Mutating a minibinder against an octopus globin

The binder covers a broad, mostly helical surface of an octopus globin, where nonpolar side chains lie among lysines, asparagines and histidines. It is a minibinder of 73 residues. Every structure and outcome below reflects a computer model's view of the interface, and none is a laboratory measurement.

Target sequence: MPAKDEEDVDPATGLMVKEKAAIVESWKYVLPNQKVESIAFFEKLFTTYPQYIDYFPKFKGKQLAEMKEMGSFVLHAKSVFTALTAIVNNLDNADYLVKLLLKTGKDHKMRGVPKQAFRNLALVFMDFMEERLGSNFTPLAKSSWEKALAVVVDVCHKGMTDE

Starting binder: MKFNFFSREFRIAMFRQFLELLRELAEASGSRRLERIYRKYSRRPGIDDLDELQIVLFEFFSRDFYFFFFPPR

In the starting model, the binder's N-terminal loop lies over target V24 and K28, and its first helix runs from target L31 to L75. Its third helix faces target A83 and Y96, and an aromatic C-terminal loop reaches target H108 and R111. All mutations are in the binder. Each candidate is made from, and compared with, the best design so far, called the parent sequence.

(1) F5->Y, L57->F and F68->L together score level with the parent sequence, which is retained. In the N-terminal loop, Y5 adds a hydrogen bond to target D92, while F3 loses its own. F57, in the third helix, remains marginal, and residue 68 trades target F56 for T104 and H108. Gains and losses may simply cancel.

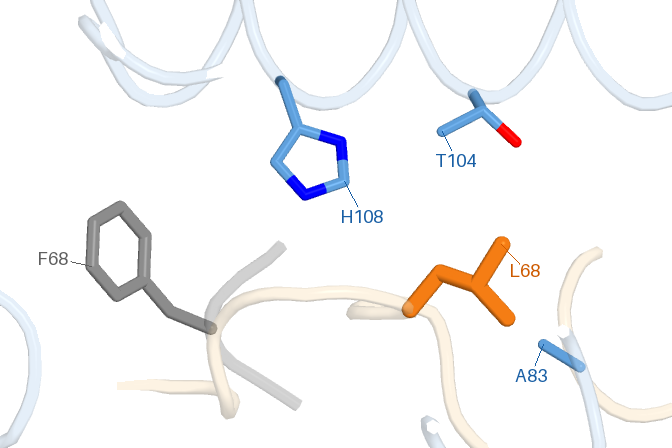
F68->L near target A83, T104 and H108, with the old binder overlaid on the new pose; in close-ups the old side chain is gray, the new one orange and target residues blue. These views use one predicted model apiece and draw its polar contacts as dashes; the discussion ignores those that don't recur across predictions.

(2) With F10->L, E24->R and L25->V, the candidate scores far below the parent sequence. No reliable pose emerges, so only the old first-helix contacts can be read: F10 against target K28 and L31, E24 in a salt bridge with target K78, and L25 against target L75. Placing arginine opposite a lysine is a plausible liability, though the three mutations cannot be separated.

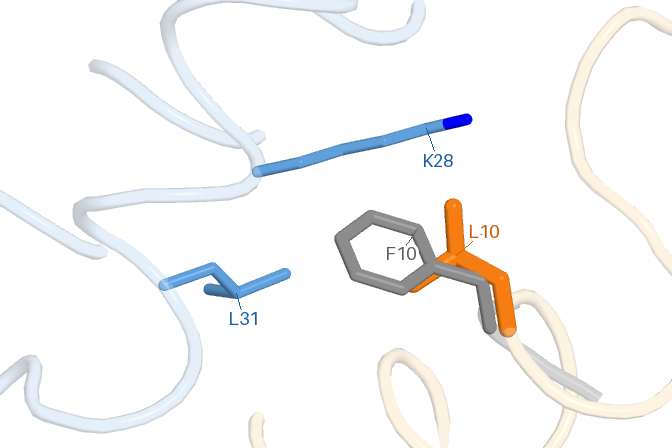
F10->L near target K28 and L31, with the variant overlaid on the earlier pose.

(3) L25->Y, Y66->A and F69->T leave the score essentially unchanged. Y25 rests on target L75 as leucine did. A66 keeps target H108 but gives up D107 and R111, while T69 makes a backbone hydrogen bond to target H76. Neither loop ring appears essential in this pose.

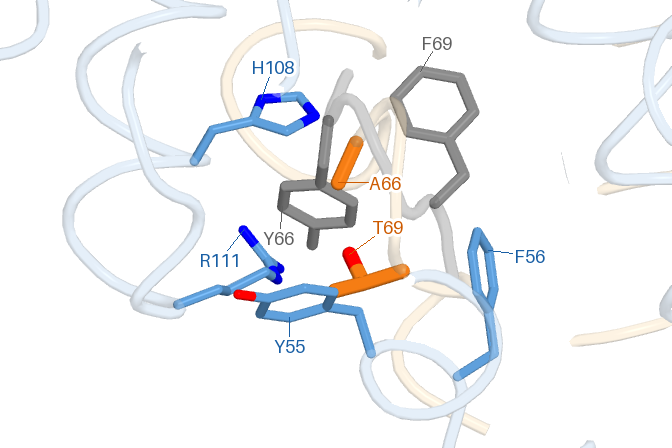
F69->T and Y66->A with target Y55, F56, H108 and R111, the old binder overlaid on the new pose.

(4) The pair R11->H and Y66->Q scores on a par with the parent sequence. H11, in the first helix, finds a hydrogen bond to target N89 where arginine had no stable partner. The amide of Q66 preserves tyrosine's hydrogen bond to target R111, although contact with H108 lapses.

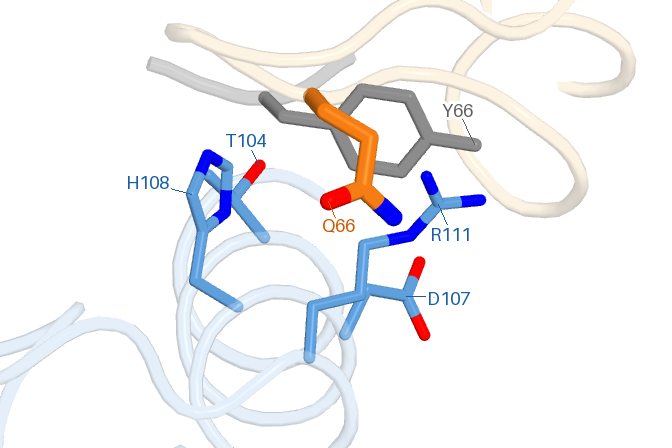
Y66->Q beside target D107, H108 and R111.

(5) F3->R with Q17->I scores neither above nor below the parent sequence. R3 still touches target V17 and keeps the backbone hydrogen bond to D92, which needs no particular side chain. I17 exchanges a hydrogen bond to the backbone of target L31 for nonpolar contact with that residue. The starting design remains the parent sequence.

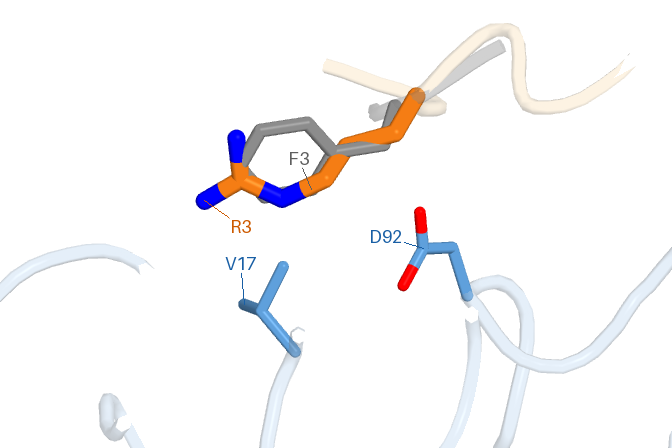
F3->R beside target V17 and D92.

(6) M1->S, A13->I and F68->S score above the parent sequence and are carried forward. S1 only grazes target D92, but I13 extends from the first helix onto target L31 and P32, which alanine did not reach. Residue 68 leaves target F56 and now hydrogen-bonds to H108 and R111 and, through the backbone, to H76. Binder E20 also gains a salt bridge with target K78. Both the added nonpolar surface and the polar loop contacts could contribute.

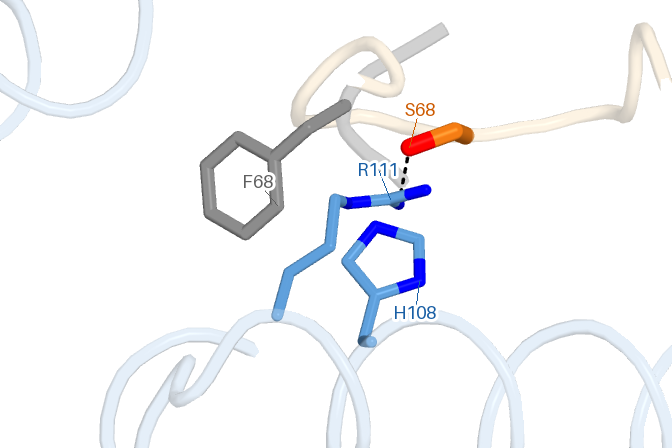
F68->S with target H108 and R111, the old binder overlaid on the new pose.

(7) For F5->W, F10->L and Q54->K, the score holds steady. W5 adds target A21, and L10 keeps target K28 and L31 but not P32. In the third helix, K54 replaces hydrogen bonds to target N89 and N90 with packing there and a salt bridge to D92. Leucine is thus tolerated at position 10 here, which shifts suspicion in candidate 2 toward the other mutations.

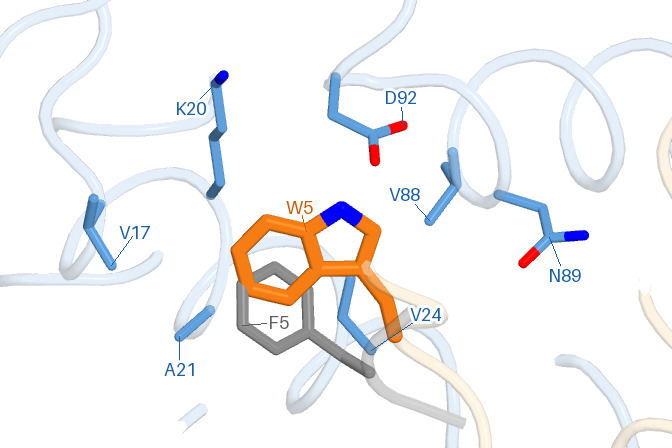
F5->W among target K20, A21, V24 and D92.

(8) I13->E, F69->M and R73->Y put the candidate far below the parent sequence. E13 loses isoleucine's contacts with target L31 and P32. In the parent sequence F69 now lies against target V80, F118 and L121, with backbone hydrogen bonds to H76 and H108, and M69 only skims this site. Terminal Y73 gains packing on target P57 and R111, apparently too little to offset the losses.

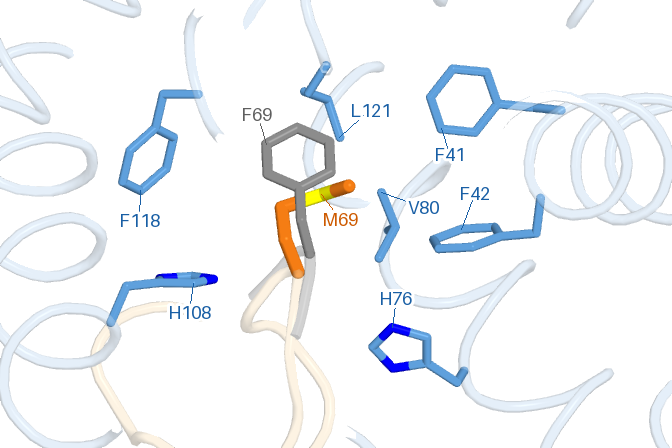
F69->M among target H76, V80, H108, F118 and L121.

(9) Combining F6->E, F69->Y and P71->N scores below the parent sequence. The pose shifts, and all three loop positions largely disengage. E6 abandons target V24, K28, V88 and N89, Y69 leaves the nonpolar site around target V80, and N71 loses target F56, H76 and R111. A charge or hydroxyl may be costly to bury in these greasy sites, but no single cause is isolated.

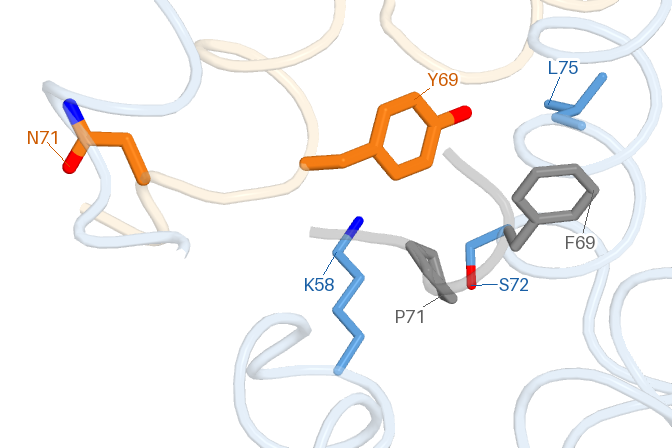
F69->Y and P71->N with target K58, S72 and L75, the old binder overlaid on the new pose.

(10) F5->L and F58->I score above the parent sequence and replace it. Residue 5 keeps target V24, exchanges K20 for N89 and L91, and forms backbone hydrogen bonds with N89. Binder N4 now bonds to that asparagine too. I58, in the third helix, retains target Y96 but loses K99 and L100. The smaller leucine may let the loop settle closer, although either mutation could carry the gain.

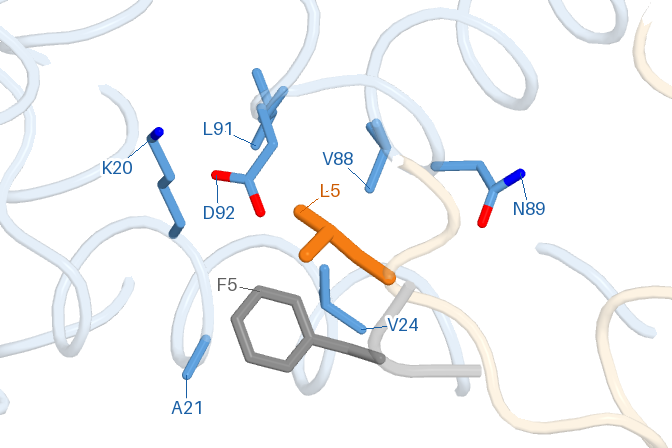
F5->L among target V24, N89 and L91.

(11) The score falls far below the parent sequence with F6->Y and A28->Y. The hydroxyl of Y6 bonds to the target backbone at V88, N89 and L91, while its contact with T85 and the bond from binder N4 to target N89 disappear. Y28, in the first helix, gains target G71 and S72 and firmer contact with L75. These contacts do not readily explain so large a drop.

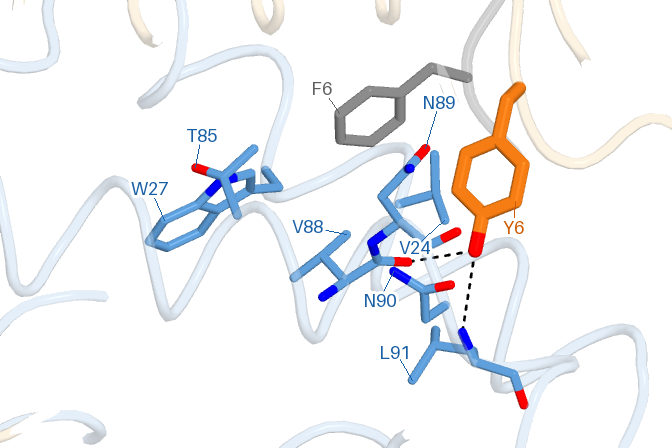
F6->Y among target V24, T85, V88, N89 and L91.

(12) F10->E plus F70->L scores below the parent sequence. E10 forms a salt bridge with target K28 but loses L31 and P32. In the C-terminal loop, L70 keeps target Y55, F56 and V113, yet gives up Y52, H108, A117, L121 and a backbone hydrogen bond to R111. A less complete fit in this largely nonpolar pocket may outweigh the new charge pair.

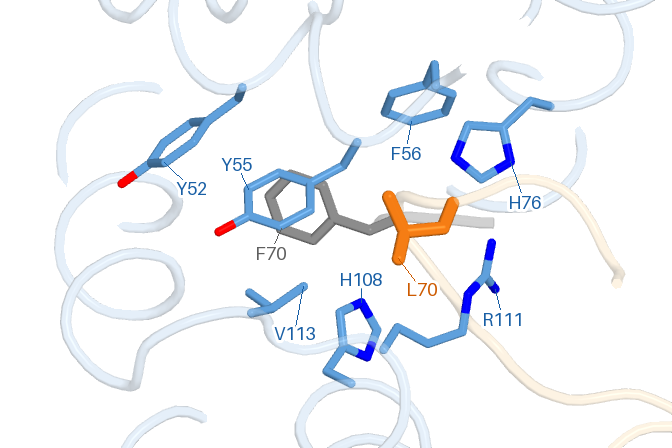
F70->L among target Y52, Y55, F56, H108, R111 and V113.

(13) A28->M, F65->V and P72->V produce no appreciable change in score. M28 reaches target G71, S72 and L75, as Y28 did in candidate 11. This hints that F6->Y caused that drop, though a rigid ring at 28 remains a possible cause. In the loop, V65 loses target S79 and V72 keeps proline's contact with R111.

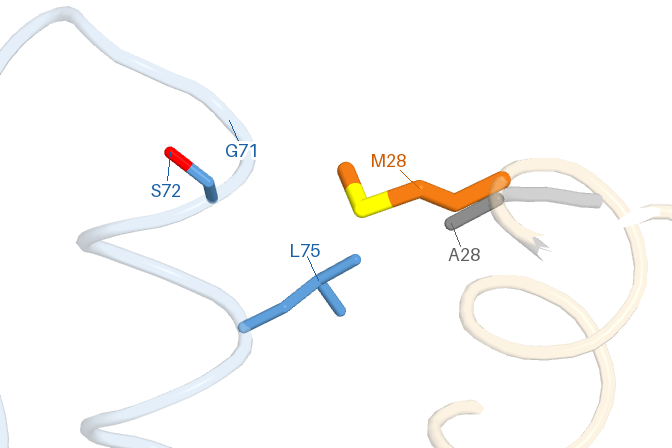
A28->M beside target G71, S72 and L75.

(14) A candidate carrying F10->R, R11->H and L21->N scores far below the parent sequence. The model cannot place it with confidence. R10 would bring positive charge beside target K28, and N21 removes the leucine lying across target K78, S79 and T82. Either is a likelier cause than H11, which was tolerated in candidate 4.

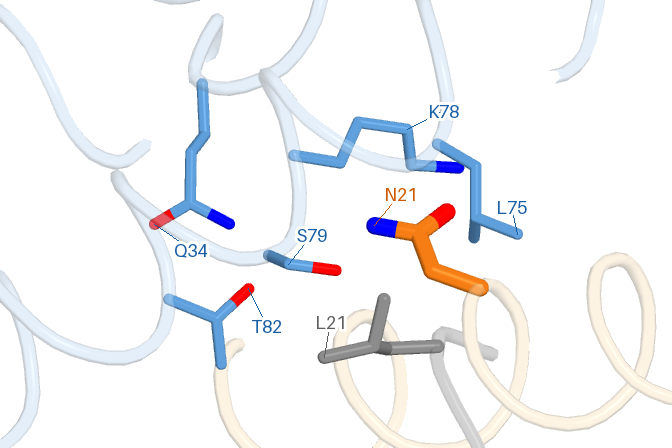
L21->N near target K78, S79 and T82, with the variant overlaid on the earlier pose.

(15) L5->F and L21->Q score far below the parent sequence. Restoring F5 brings back contact with target K20 but removes the backbone bonds to N89. Q21 offers a hydrogen bond to target T82 in place of leucine's broader packing. With candidate 14, this suggests that position 21 needs a nonpolar side chain, although it never changes alone.

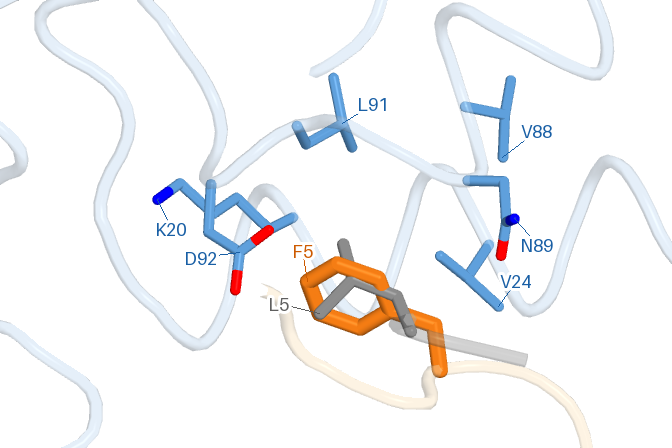
L5->F among target K20, V24, N89, L91 and D92.

(16) E24->M, Y66->W and F69->T roughly match the parent sequence in score. M24 replaces the salt bridge to target K78 with packing against K78 and L75, so the charge pair seems dispensable. W66 loses target K103 and D107. T69 keeps target L121 and the backbone bond to H76 while losing F41, V80 and H108, so a ring is again not obligatory there.

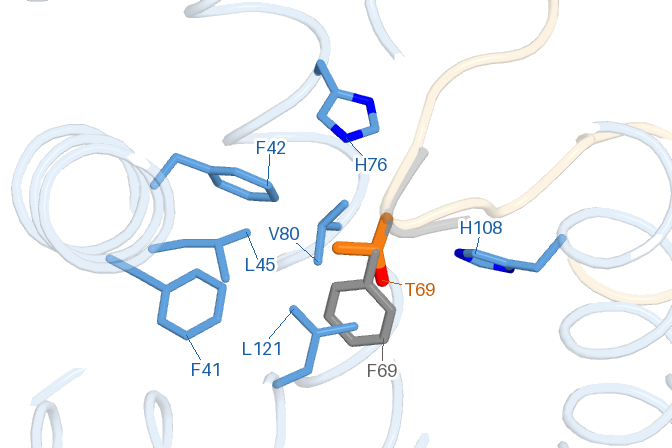
F69->T among target F41, H76, V80, H108 and L121.

(17) With F10->Y and E24->Y, the score lands far below the parent sequence. No dependable pose remains to explain why. Position 10 previously covered target K28, L31 and P32, and E24 paired with target K78. Since methionine is tolerated at 24, the lost charge alone is an unlikely cause; either tyrosine may fit poorly.

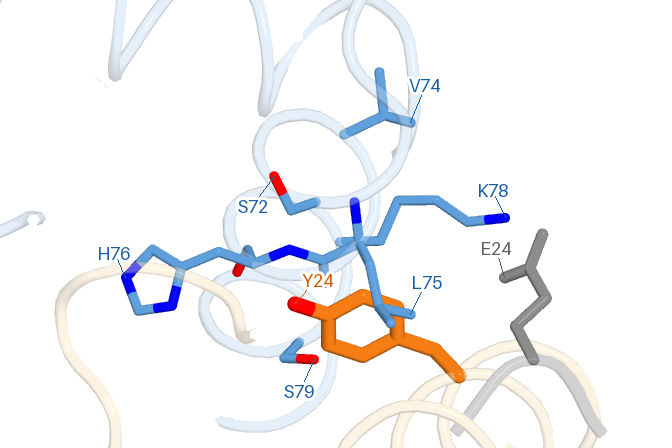
E24->Y near target L75 and K78, with the variant overlaid on the earlier pose.

(18) F10->E, F70->L and P71->G score above the parent sequence and are adopted. E10 pairs with target K28 while retaining L31. L70 lies against target Y52, Y55, V113 and L121, with backbone hydrogen bonds to H108 and R111. G71 only brushes target F56 and H76, where proline packed. Because this candidate differs from candidate 12 only by P71->G, glycine accounts for the reversal, probably by freeing the backbone so that leucine can seat properly.

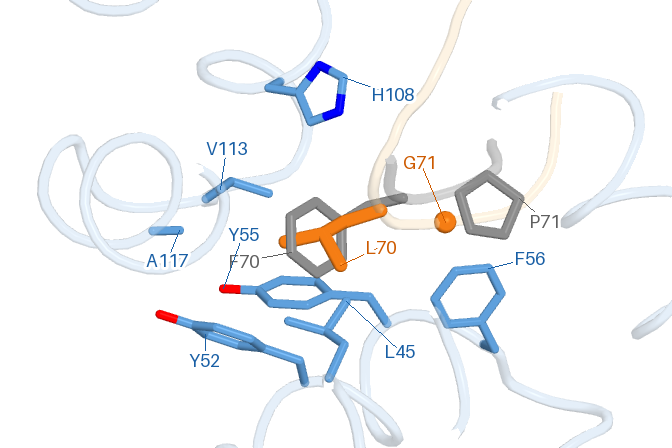
F70->L and P71->G among target Y52, Y55, F56, H108 and V113.

Candidate 18 is the best design overall. It scores far above the start and has a confidently predicted interface, carrying M1->S, F5->L, F10->E, A13->I, F58->I, F68->S, F70->L and P71->G.

Final binder: SKFNLFSREERIIMFRQFLELLRELAEASGSRRLERIYRKYSRRPGIDDLDELQIVLIEFFSRDFYFSFLGPR

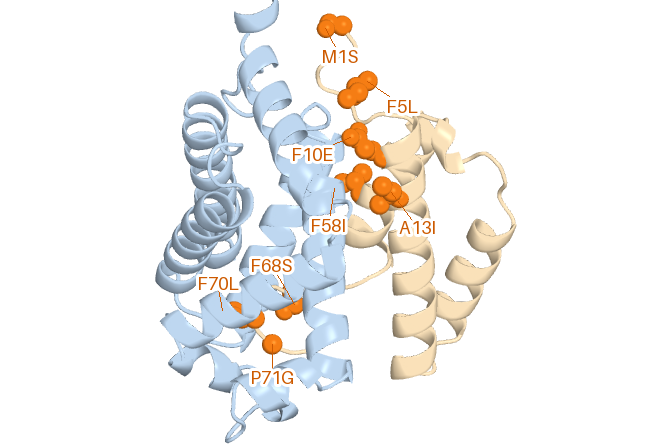
The final complex, with the target pale blue, the binder pale orange and side chains that differ from the start as orange spheres.

The predictions favor nonpolar side chains at separated sites, with polar contacts around them. Toward the binder's N-terminus, they favor leucine at 5, phenylalanine at 6 against target V24 and V88, isoleucine at 13 on target L31, and leucine at 21 across target K78, S79 and T82. Binder glutamates complement the target's lysines, E10 at K28 and E20 and E24 at K78. In the third helix, I58 and F61 cover target A86, with I58 also reaching Y96.

In the C-terminal loop, the favored arrangement has S68 bonding to target R111, F69 against target V80, F118 and L121, and L70 near target Y52, Y55 and V113. The best-isolated lesson is that E10 and L70 score well with glycine at 71 and poorly with proline. Position 66, by contrast, accepts varied side chains.

The predictions argue against arginine or tyrosine at 10 and 24, amides at 21, glutamate at 6 or 13, tyrosine at 6, and methionine or tyrosine at 69. Each warning rests on candidates with several mutations, and so describes a risk to predicted binding that no single substitution has been shown to cause.